Student: What is the target, and where does the binder sit?

Tutor: It is a DUF177 domain-containing protein from Phenylobacterium sp., possibly just one domain of it. The site combines helices with loops, including a long, acidic, proline-rich one. Every structure and binding effect we discuss is a computational prediction, not a laboratory measurement.

Student: The target sequence is: MTADLGWSHEVRLVDLSGGPLNLDLEADDAVRAAIARRLDLKELKSLRAKVRLRPWLDGAEMSGRFEAVVEQVSGVSLEVFDQDVSGDIEVRLVPAGSPHAPDPEAEIELDPESPDPPDVLEDDRIDVAAYVVEHLALELDPFPRKPGETFEYAQPSDDDSPFAVLKRLKDEKG

The starting design, an 82-residue minibinder with three helices, is: SKRTEIILELIDNLRPYQKLFIKELKKLGIIDEELQKEALKIFAKEARKPSKNKKGFDPERMEKLIKLMTKKTKELYEKRKQ

Structure prediction before any mutation:
Amino acid sequence: MTADLGWSHEVRLVDLSGGPLNLDLEADDAVRAAIARRLDLKELKSLRAKVRLRPWLDGAEMSGRFEAVVEQVSGVSLEVFDQDVSGDIEVRLVPAGSPHAPDPEAEIELDPESPDPPDVLEDDRIDVAAYVVEHLALELDPFPRKPGETFEYAQPSDDDSPFAVLKRLKDEKG
Amino acid sequence: SKRTEIILELIDNLRPYQKLFIKELKKLGIIDEELQKEALKIFAKEARKPSKNKKGFDPERMEKLIKLMTKKTKELYEKRKQ
Repeated sequence: MTADLGWSHEVRLVDLSGGPLNLDLEADDAVRAAIARRLDLKELKSLRAKVRLRPWLDGAEMSGRFEAVVEQVSGVSLEVFDQDVSGDIEVRLVPAGSPHAPDPEAEIELDPESPDPPDVLEDDRIDVAAYVVEHLALELDPFPRKPGETFEYAQPSDDDSPFAVLKRLKDEKG
Repeated sequence: SKRTEIILELIDNLRPYQKLFIKELKKLGIIDEELQKEALKIFAKEARKPSKNKKGFDPERMEKLIKLMTKKTKELYEKRKQ
């Protein structure tokens, strides 16, 4: 039950026995409000995804693209602004116990050049909407800013910064 | 769904490390928004990879990831200056 967002689109692996499925997902007003609250957005104005699921090994391969318009608060000006957010969705999934699943006891080494291992399905069901939300969330800018705005770039060392010296003195008195 | 709950917990745990990573890039003068966005995509994909911690987030592992990604992003930044 995904009551906190109210958005789910489940596909069973057996549903792929007839070949690939093409899905169009669009979040309605209530779902967008729930996602915006959860992801700390001022507003989620739209969220759509086109996703294809196809058989892959003993599981599935999910591919597609999401598109969203979010409203955020600038970390520079503190003004509200709209931002287009989009990205590709690429996920491989295998059933629990699959010989293709990663070893749960092994530590996978961090290597950006290596392909992602497949996700493991516990019940042979794929919630496509959950993956759309994940991809949106991972594409969000942790320091949103309007185009053309700049953050302060140089951080003086503690030894060289009048601001750091001043802050240190305040903390010691405080 | 259970998948949604896992995803939301992942995002909650990941966000502070993304902010730390961007702050490290800023210290090196790497402020190019497009390069930062590309680096964040790779960072997120690496952070999703399974580890022996069931939640998938070990502070030491995340610190190693920040160091790895900072080095990689610096290499890409220097290559673009050619």

Is changing the binder's isoleucine 42 to asparagine predicted to strengthen or weaken binding?

Tutor: Neither; predicted binding stays about the same. Ile42, on helix 2, rests against the target's Pro112. Asparagine makes no lasting contact and the binder shifts, so that packing seems dispensable. The starting sequence remains our working design.

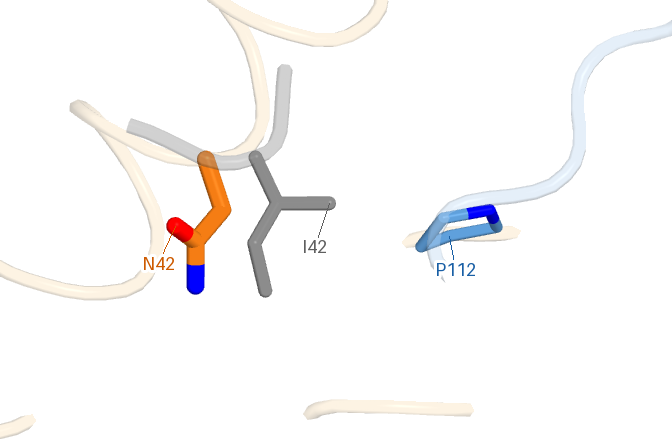
Isoleucine 42 to asparagine beside Pro112, with the old side chain gray, the new one orange and the target blue. Only one of the repeated predictions is pictured each time, with dashes for its possible hydrogen bonds; the text follows the consensus of the predictions, so the two can differ.

Student: What consequence do leucine 8 to methionine and asparagine 13 to alanine have?

Tutor: None of note for predicted binding, so neither is kept. On helix 1, Met8 retains the backbone hydrogen bond to the target's Arg38 and trades Leu5 for Leu39 and Val133, apparently an even hydrophobic exchange. Position 13 has no steady partner either way.

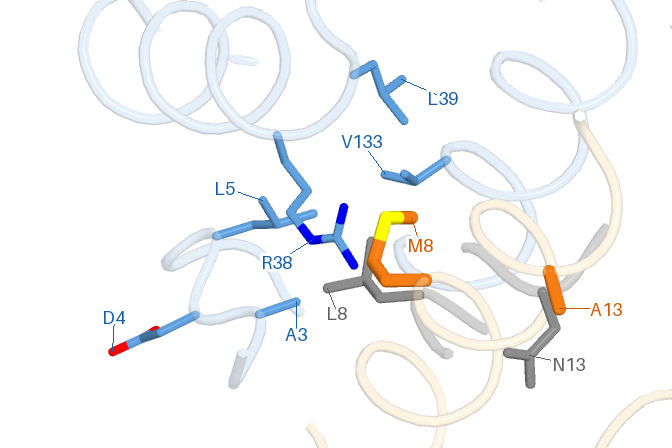
Leucine 8 to methionine and asparagine 13 to alanine, with target Leu5, Arg38, Leu39 and Val133.

Student: Where does lysine 19 to isoleucine with lysine 26 to valine land relative to the working design?

Tutor: On par in the predictions, so it is set aside. Both helix 1 side chains shorten: Ile19 loses the target's Pro142 and Phe143, while Val26 leaves Phe151 and only grazes Tyr153 and Ala154. The binder shifts, and new salt bridges elsewhere may compensate.

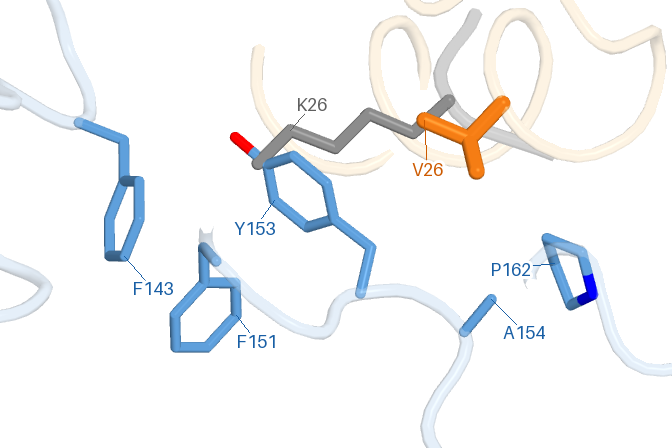
Lysine 26 to valine, with target Phe151, Tyr153 and Ala154.

Student: Would leucine 10 to phenylalanine make a stronger or weaker candidate?

Tutor: Stronger, by prediction, and Phe10 joins the working design. On helix 1, leucine just brushes the target's Glu134; phenylalanine brushes Leu138 too. The larger ring might fill space at the interface's edge, but such light contacts don't really explain the gain.

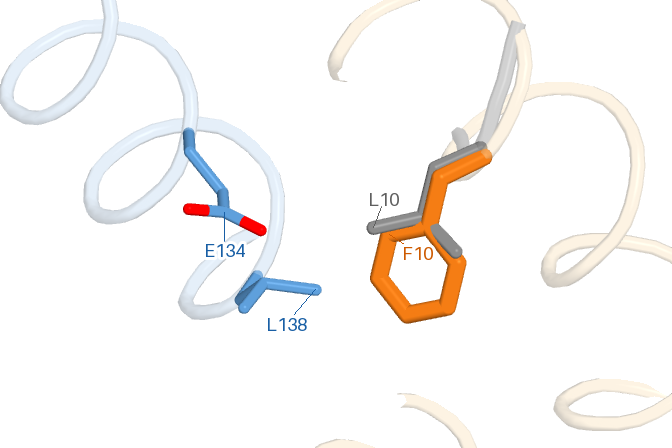
Leucine 10 to phenylalanine, with target Glu134 and Leu138.

Student: What do tyrosine 17 to phenylalanine and lysine 49 to arginine do to affinity?

Tutor: They reduce predicted affinity and are dropped. Lys49, on helix 2, lies against the target's Ile108 and Pro117 and hydrogen bonds to the Asp111 backbone. Arginine keeps only Pro117, and the shifted binder's Glu46 also loses its bond to Asp111. Position 17 has no steady contact before or after, so I suspect the arginine, though this mutant can't separate them.

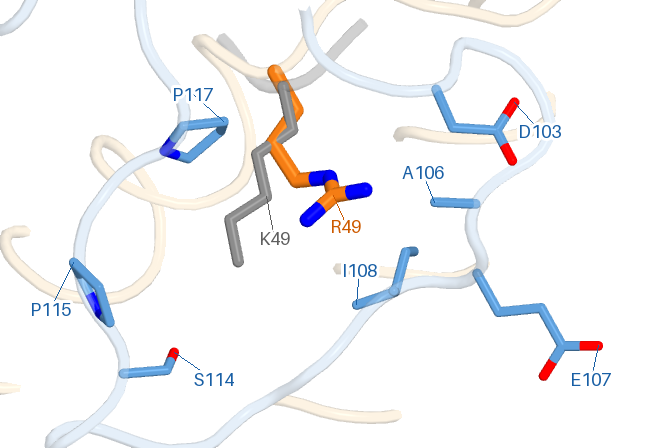
Lysine 49 to arginine, with target Ile108, Ser114 and Pro117.

Student: What's the binding outcome of lysine 27 to serine with lysine 52 to glutamine?

Tutor: No meaningful shift is predicted, and neither stays. Ser27, on helix 1, gives up only faint contacts around the target's Pro156. Position 52, on helix 2, switches from the target's Glu107 to Asp119. Neither positive charge seems essential.

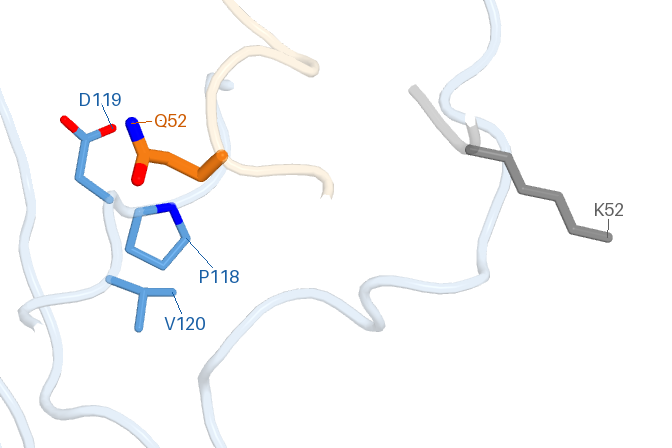
Lysine 52 to glutamine near target Pro118, Asp119 and Val120, with the old binder overlaid on the new pose.

Student: Is lysine 27 to histidine predicted to strengthen or weaken binding?

Tutor: Neither; predicted binding holds level, so Lys27 stays. Its glancing contacts give way to a hydrogen bond from the His27 backbone to the target's Tyr153. An exposed hydrogen bond competes with water, which may be why it adds little.

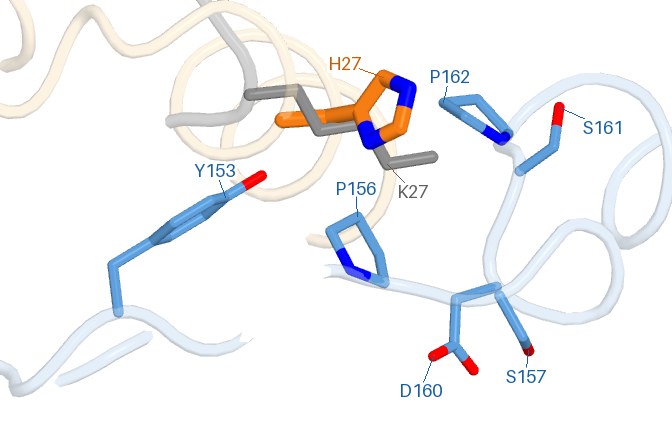
Lysine 27 to histidine, with target Tyr153, Pro156 and Ser157.

Student: What consequence does glycine 29 to tryptophan have?

Tutor: None; modelled binding is essentially unchanged, and glycine remains. Neither residue in this binder loop settles against the target. A large ring presumably needs a surface to bury itself against before it helps.

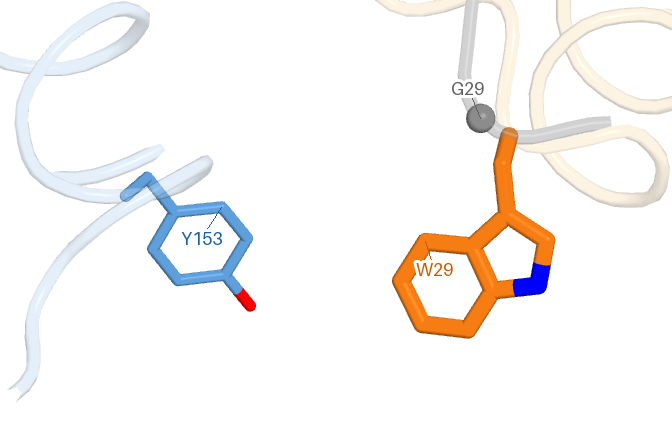
Glycine 29 to tryptophan, with target Tyr153.

Student: Where does lysine 67 to phenylalanine land?

Tutor: Level with the working design in predicted binding, so it isn't adopted. Lys67, on helix 3, skims the target's Phe163. You might expect aromatic rings to pair up, but Phe67 finds no stable contact.

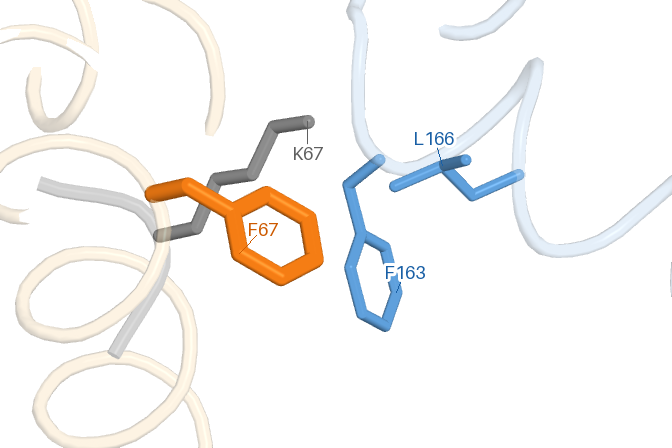
Lysine 67 to phenylalanine, with target Phe163 and Leu166.

Student: Would isoleucine 22 to valine with arginine 48 to histidine be a stronger or weaker candidate?

Tutor: Neither; it is predicted to be equivalent and isn't kept. Val22, on helix 1, still meets the target's Phe143. On helix 2, His48 loses arginine's salt bridges to the target's Asp119 and Glu134 and leans on Leu138. The binder shifts and its Arg3 pairs with Glu134, perhaps covering the loss.

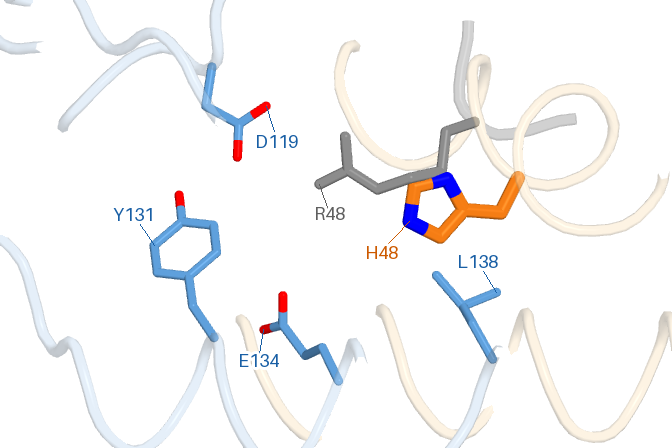
Arginine 48 to histidine, with target Asp119, Glu134 and Leu138.

Student: What do lysine 49 to histidine and glutamate 63 to leucine do to affinity?

Tutor: They lower computed affinity, so both are discarded. His49 hydrogen bonds to the target's Asp116 and keeps Pro117, but loses Ile108 and the Asp111 backbone. Leu63, on helix 3, loses glutamate's contact with the target's Phe163, and the binder moves. A shorter, mostly neutral histidine may suit the acidic loop less, but either substitution could be responsible.

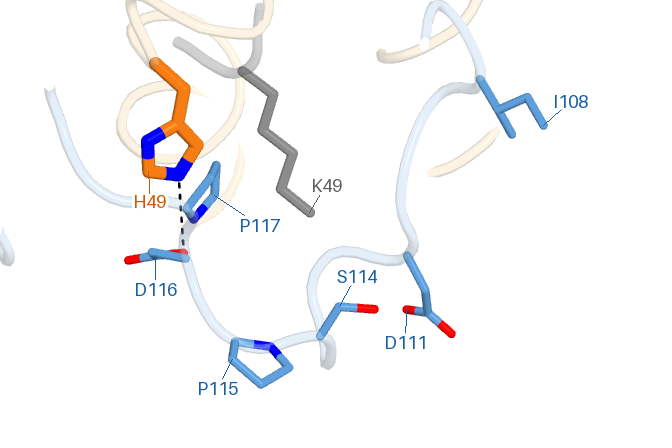
Lysine 49 to histidine, with target Ile108, Asp111, Asp116 and Pro117.

Student: What's the binding outcome of threonine 4 to tryptophan?

Tutor: No real change is predicted, so Thr4 stays. Early in helix 1, threonine touches the target's Leu5. Tryptophan also spreads over Ala3, Trp7, Ala130, Val133 and their neighbours, hydrogen bonding to Asp127 and the Trp7 backbone. Losses elsewhere, including binder Ile11 against target Leu138, may offset that. More contact needn't mean a better design.

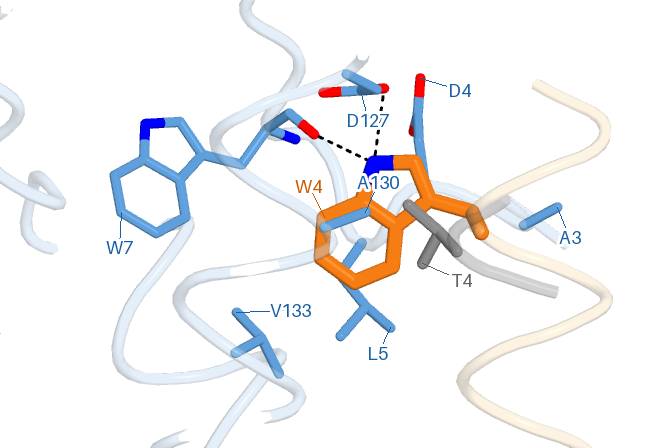
Threonine 4 to tryptophan, with target Leu5, Trp7, Asp127 and Val133.

Student: Is serine 1 to arginine predicted to strengthen or weaken binding?

Tutor: Neither; expected binding is much the same, and serine stays. At the binder's tip, it hydrogen bonds to the target's Asp127. Arginine holds on to nothing despite its complementary charge, which suggests that bond matters little.

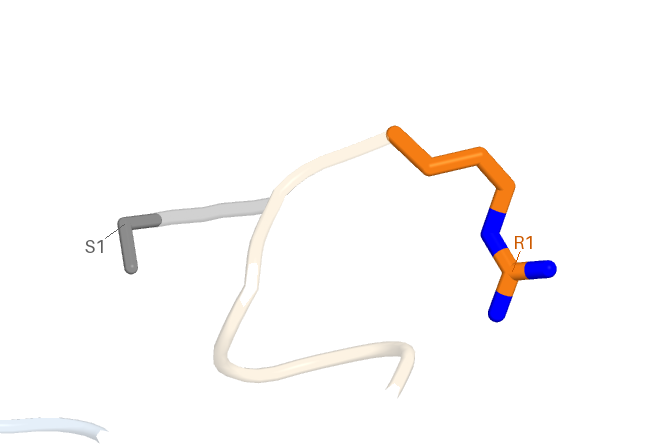
Serine 1 to arginine, with the old binder overlaid on the new pose and no target residue close enough to draw.

Student: What consequence do arginine 15 to leucine and lysine 49 to threonine have?

Tutor: Predicted binding is about unchanged, and neither is carried forward. On helix 1, Leu15 trades a hydrogen bond to the target's Ala137 backbone for packing against Pro142. Thr49 keeps the target's Pro117 but loses Ile108 and Asp111. The new hydrophobic contact or the accompanying shift of the binder may compensate, so losing Lys49 isn't always costly overall.

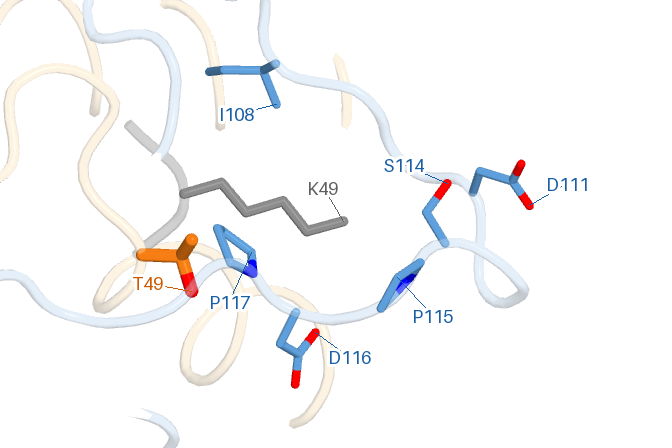
Lysine 49 to threonine, with target Ile108, Asp111 and Pro117.

Student: Where does aspartate 12 to serine with arginine 48 to lysine land?

Tutor: Below the working design in predicted binding, so it is dropped. Ser12, on helix 1, loses the salt bridge to the target's Arg38, and the binder's Leu8 loses its backbone bond there too. Lys48 still pairs with the target's Glu134, but not Asp119. Since the His48 mutant holds level without either bridge, losing Asp12 is the likelier cause, though it isn't isolated.

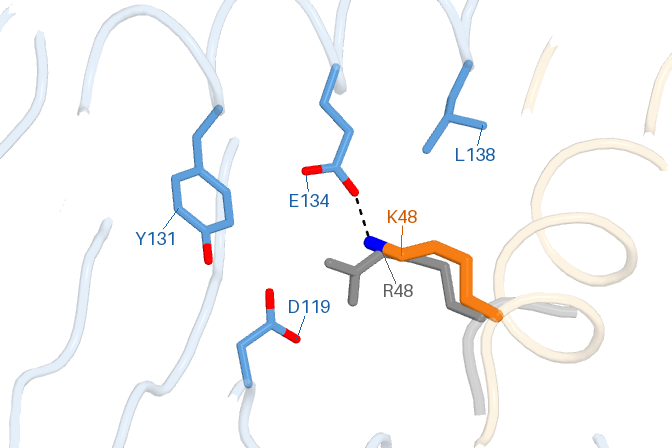
Arginine 48 to lysine, with target Asp119 and Glu134.

Student: Would isoleucine 11 to leucine with lysine 19 to methionine be a stronger or weaker candidate?

Tutor: Weaker, the predictions suggest, and neither is kept. Leu11 still meets the target's Ala137 and Leu138, and Met19 still meets Phe143, so these helix 1 contacts don't explain it. The binder does shift, perhaps because of altered branching or the lost charge.

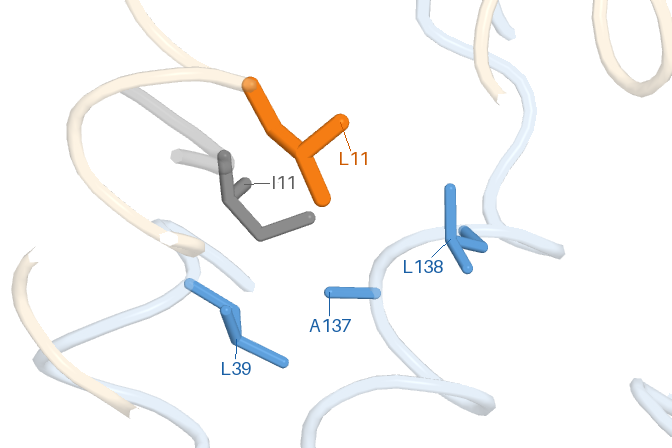
Isoleucine 11 to leucine, with target Leu39, Ala137 and Leu138.

Student: What do lysine 19 to arginine and asparagine 53 to leucine do to affinity?

Tutor: They raise predicted affinity, and both enter the working design. Arg19 lies against the target's Pro142 as well as Phe143, where lysine reaches only Phe143. At the end of helix 2, Asn53 has no steady partner, whereas leucine nestles against the target's Pro102 and Ile108. Both plausibly bury more nonpolar surface, but the binder also shifts, and neither earns the credit alone.

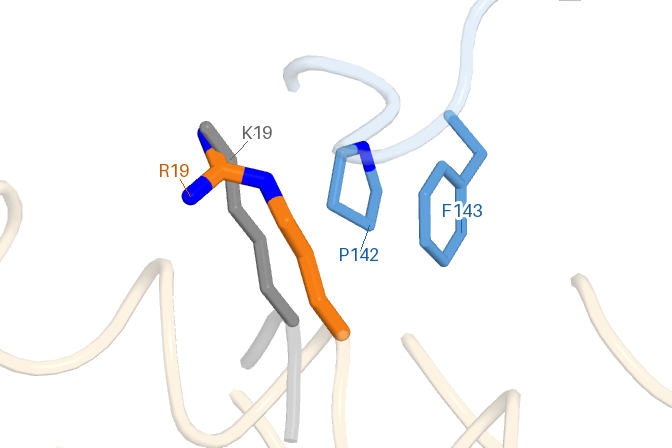
Lysine 19 to arginine, with target Pro142 and Phe143.

Student: What's the binding outcome of lysine 49 to arginine on its own?

Tutor: A large predicted reduction, so Lys49 stays. In this working design, lysine hydrogen bonds to the target's Asp111 and Ser114 backbones and the Ser114 side chain, while lying along Asp116 and Pro117. Arginine exchanges all that for contact with Ile108, and the binder's Glu46 loses its Asp111 bond. The charge is the same, so shape probably matters: the loop may close around a compact amine, and tolerate a small threonine, yet fail to accommodate arginine's broad, flat tip.

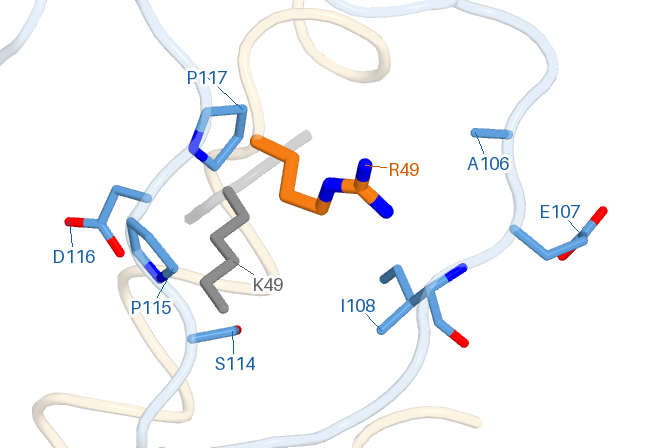
Lysine 49 to arginine, with target Ile108, Ser114, Asp116 and Pro117.

Student: Which design is best overall?

Tutor: The one combining leucine 10 to phenylalanine, lysine 19 to arginine and asparagine 53 to leucine. It is predicted to bind far better than the start, with a confidently modelled interface. Its sequence is: SKRTEIILEFIDNLRPYQRLFIKELKKLGIIDEELQKEALKIFAKEARKPSKLKKGFDPERMEKLIKLMTKKTKELYEKRKQ

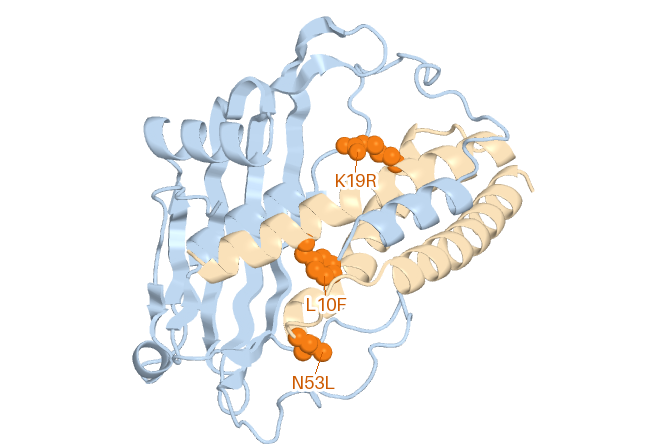
The final complex, with the target pale blue, the binder pale orange and the substituted Phe10, Arg19 and Leu53 as orange spheres.

Student: So what does this target want from a binder?

Tutor: Along helix 1, the predictions favor hydrophobic packing flanked by complementary charges. The binder's Leu8 and Ile11 cover the target's Val133, Ala137 and Leu138, while binder Asp12 pairs with target Arg38, and binder Arg3 with target Asp119 and Glu134. They favor phenylalanine at position 10, although it has no steady contact in the final complex. As a pair, they favor Arg19 against the target's Pro142 and Phe143, and Leu53 against its Pro102 and Ile108.

At the target's acidic loop, they favor hydrogen bonds to its backbone from the binder's Lys49 and Glu46, with nonpolar Leu65, Leu68 and Met69 on helix 3 covering the target's Leu110 and Pro112.

The clearest thing to avoid is arginine at binder position 49. The predictions also disfavor His49 with Leu63, Ser12 with Lys48, and Leu11 with Met19, and show no benefit from large aromatics at 4, 29 or 67. They favor side chains that fit the local shape over those that merely add bulk or preserve charge.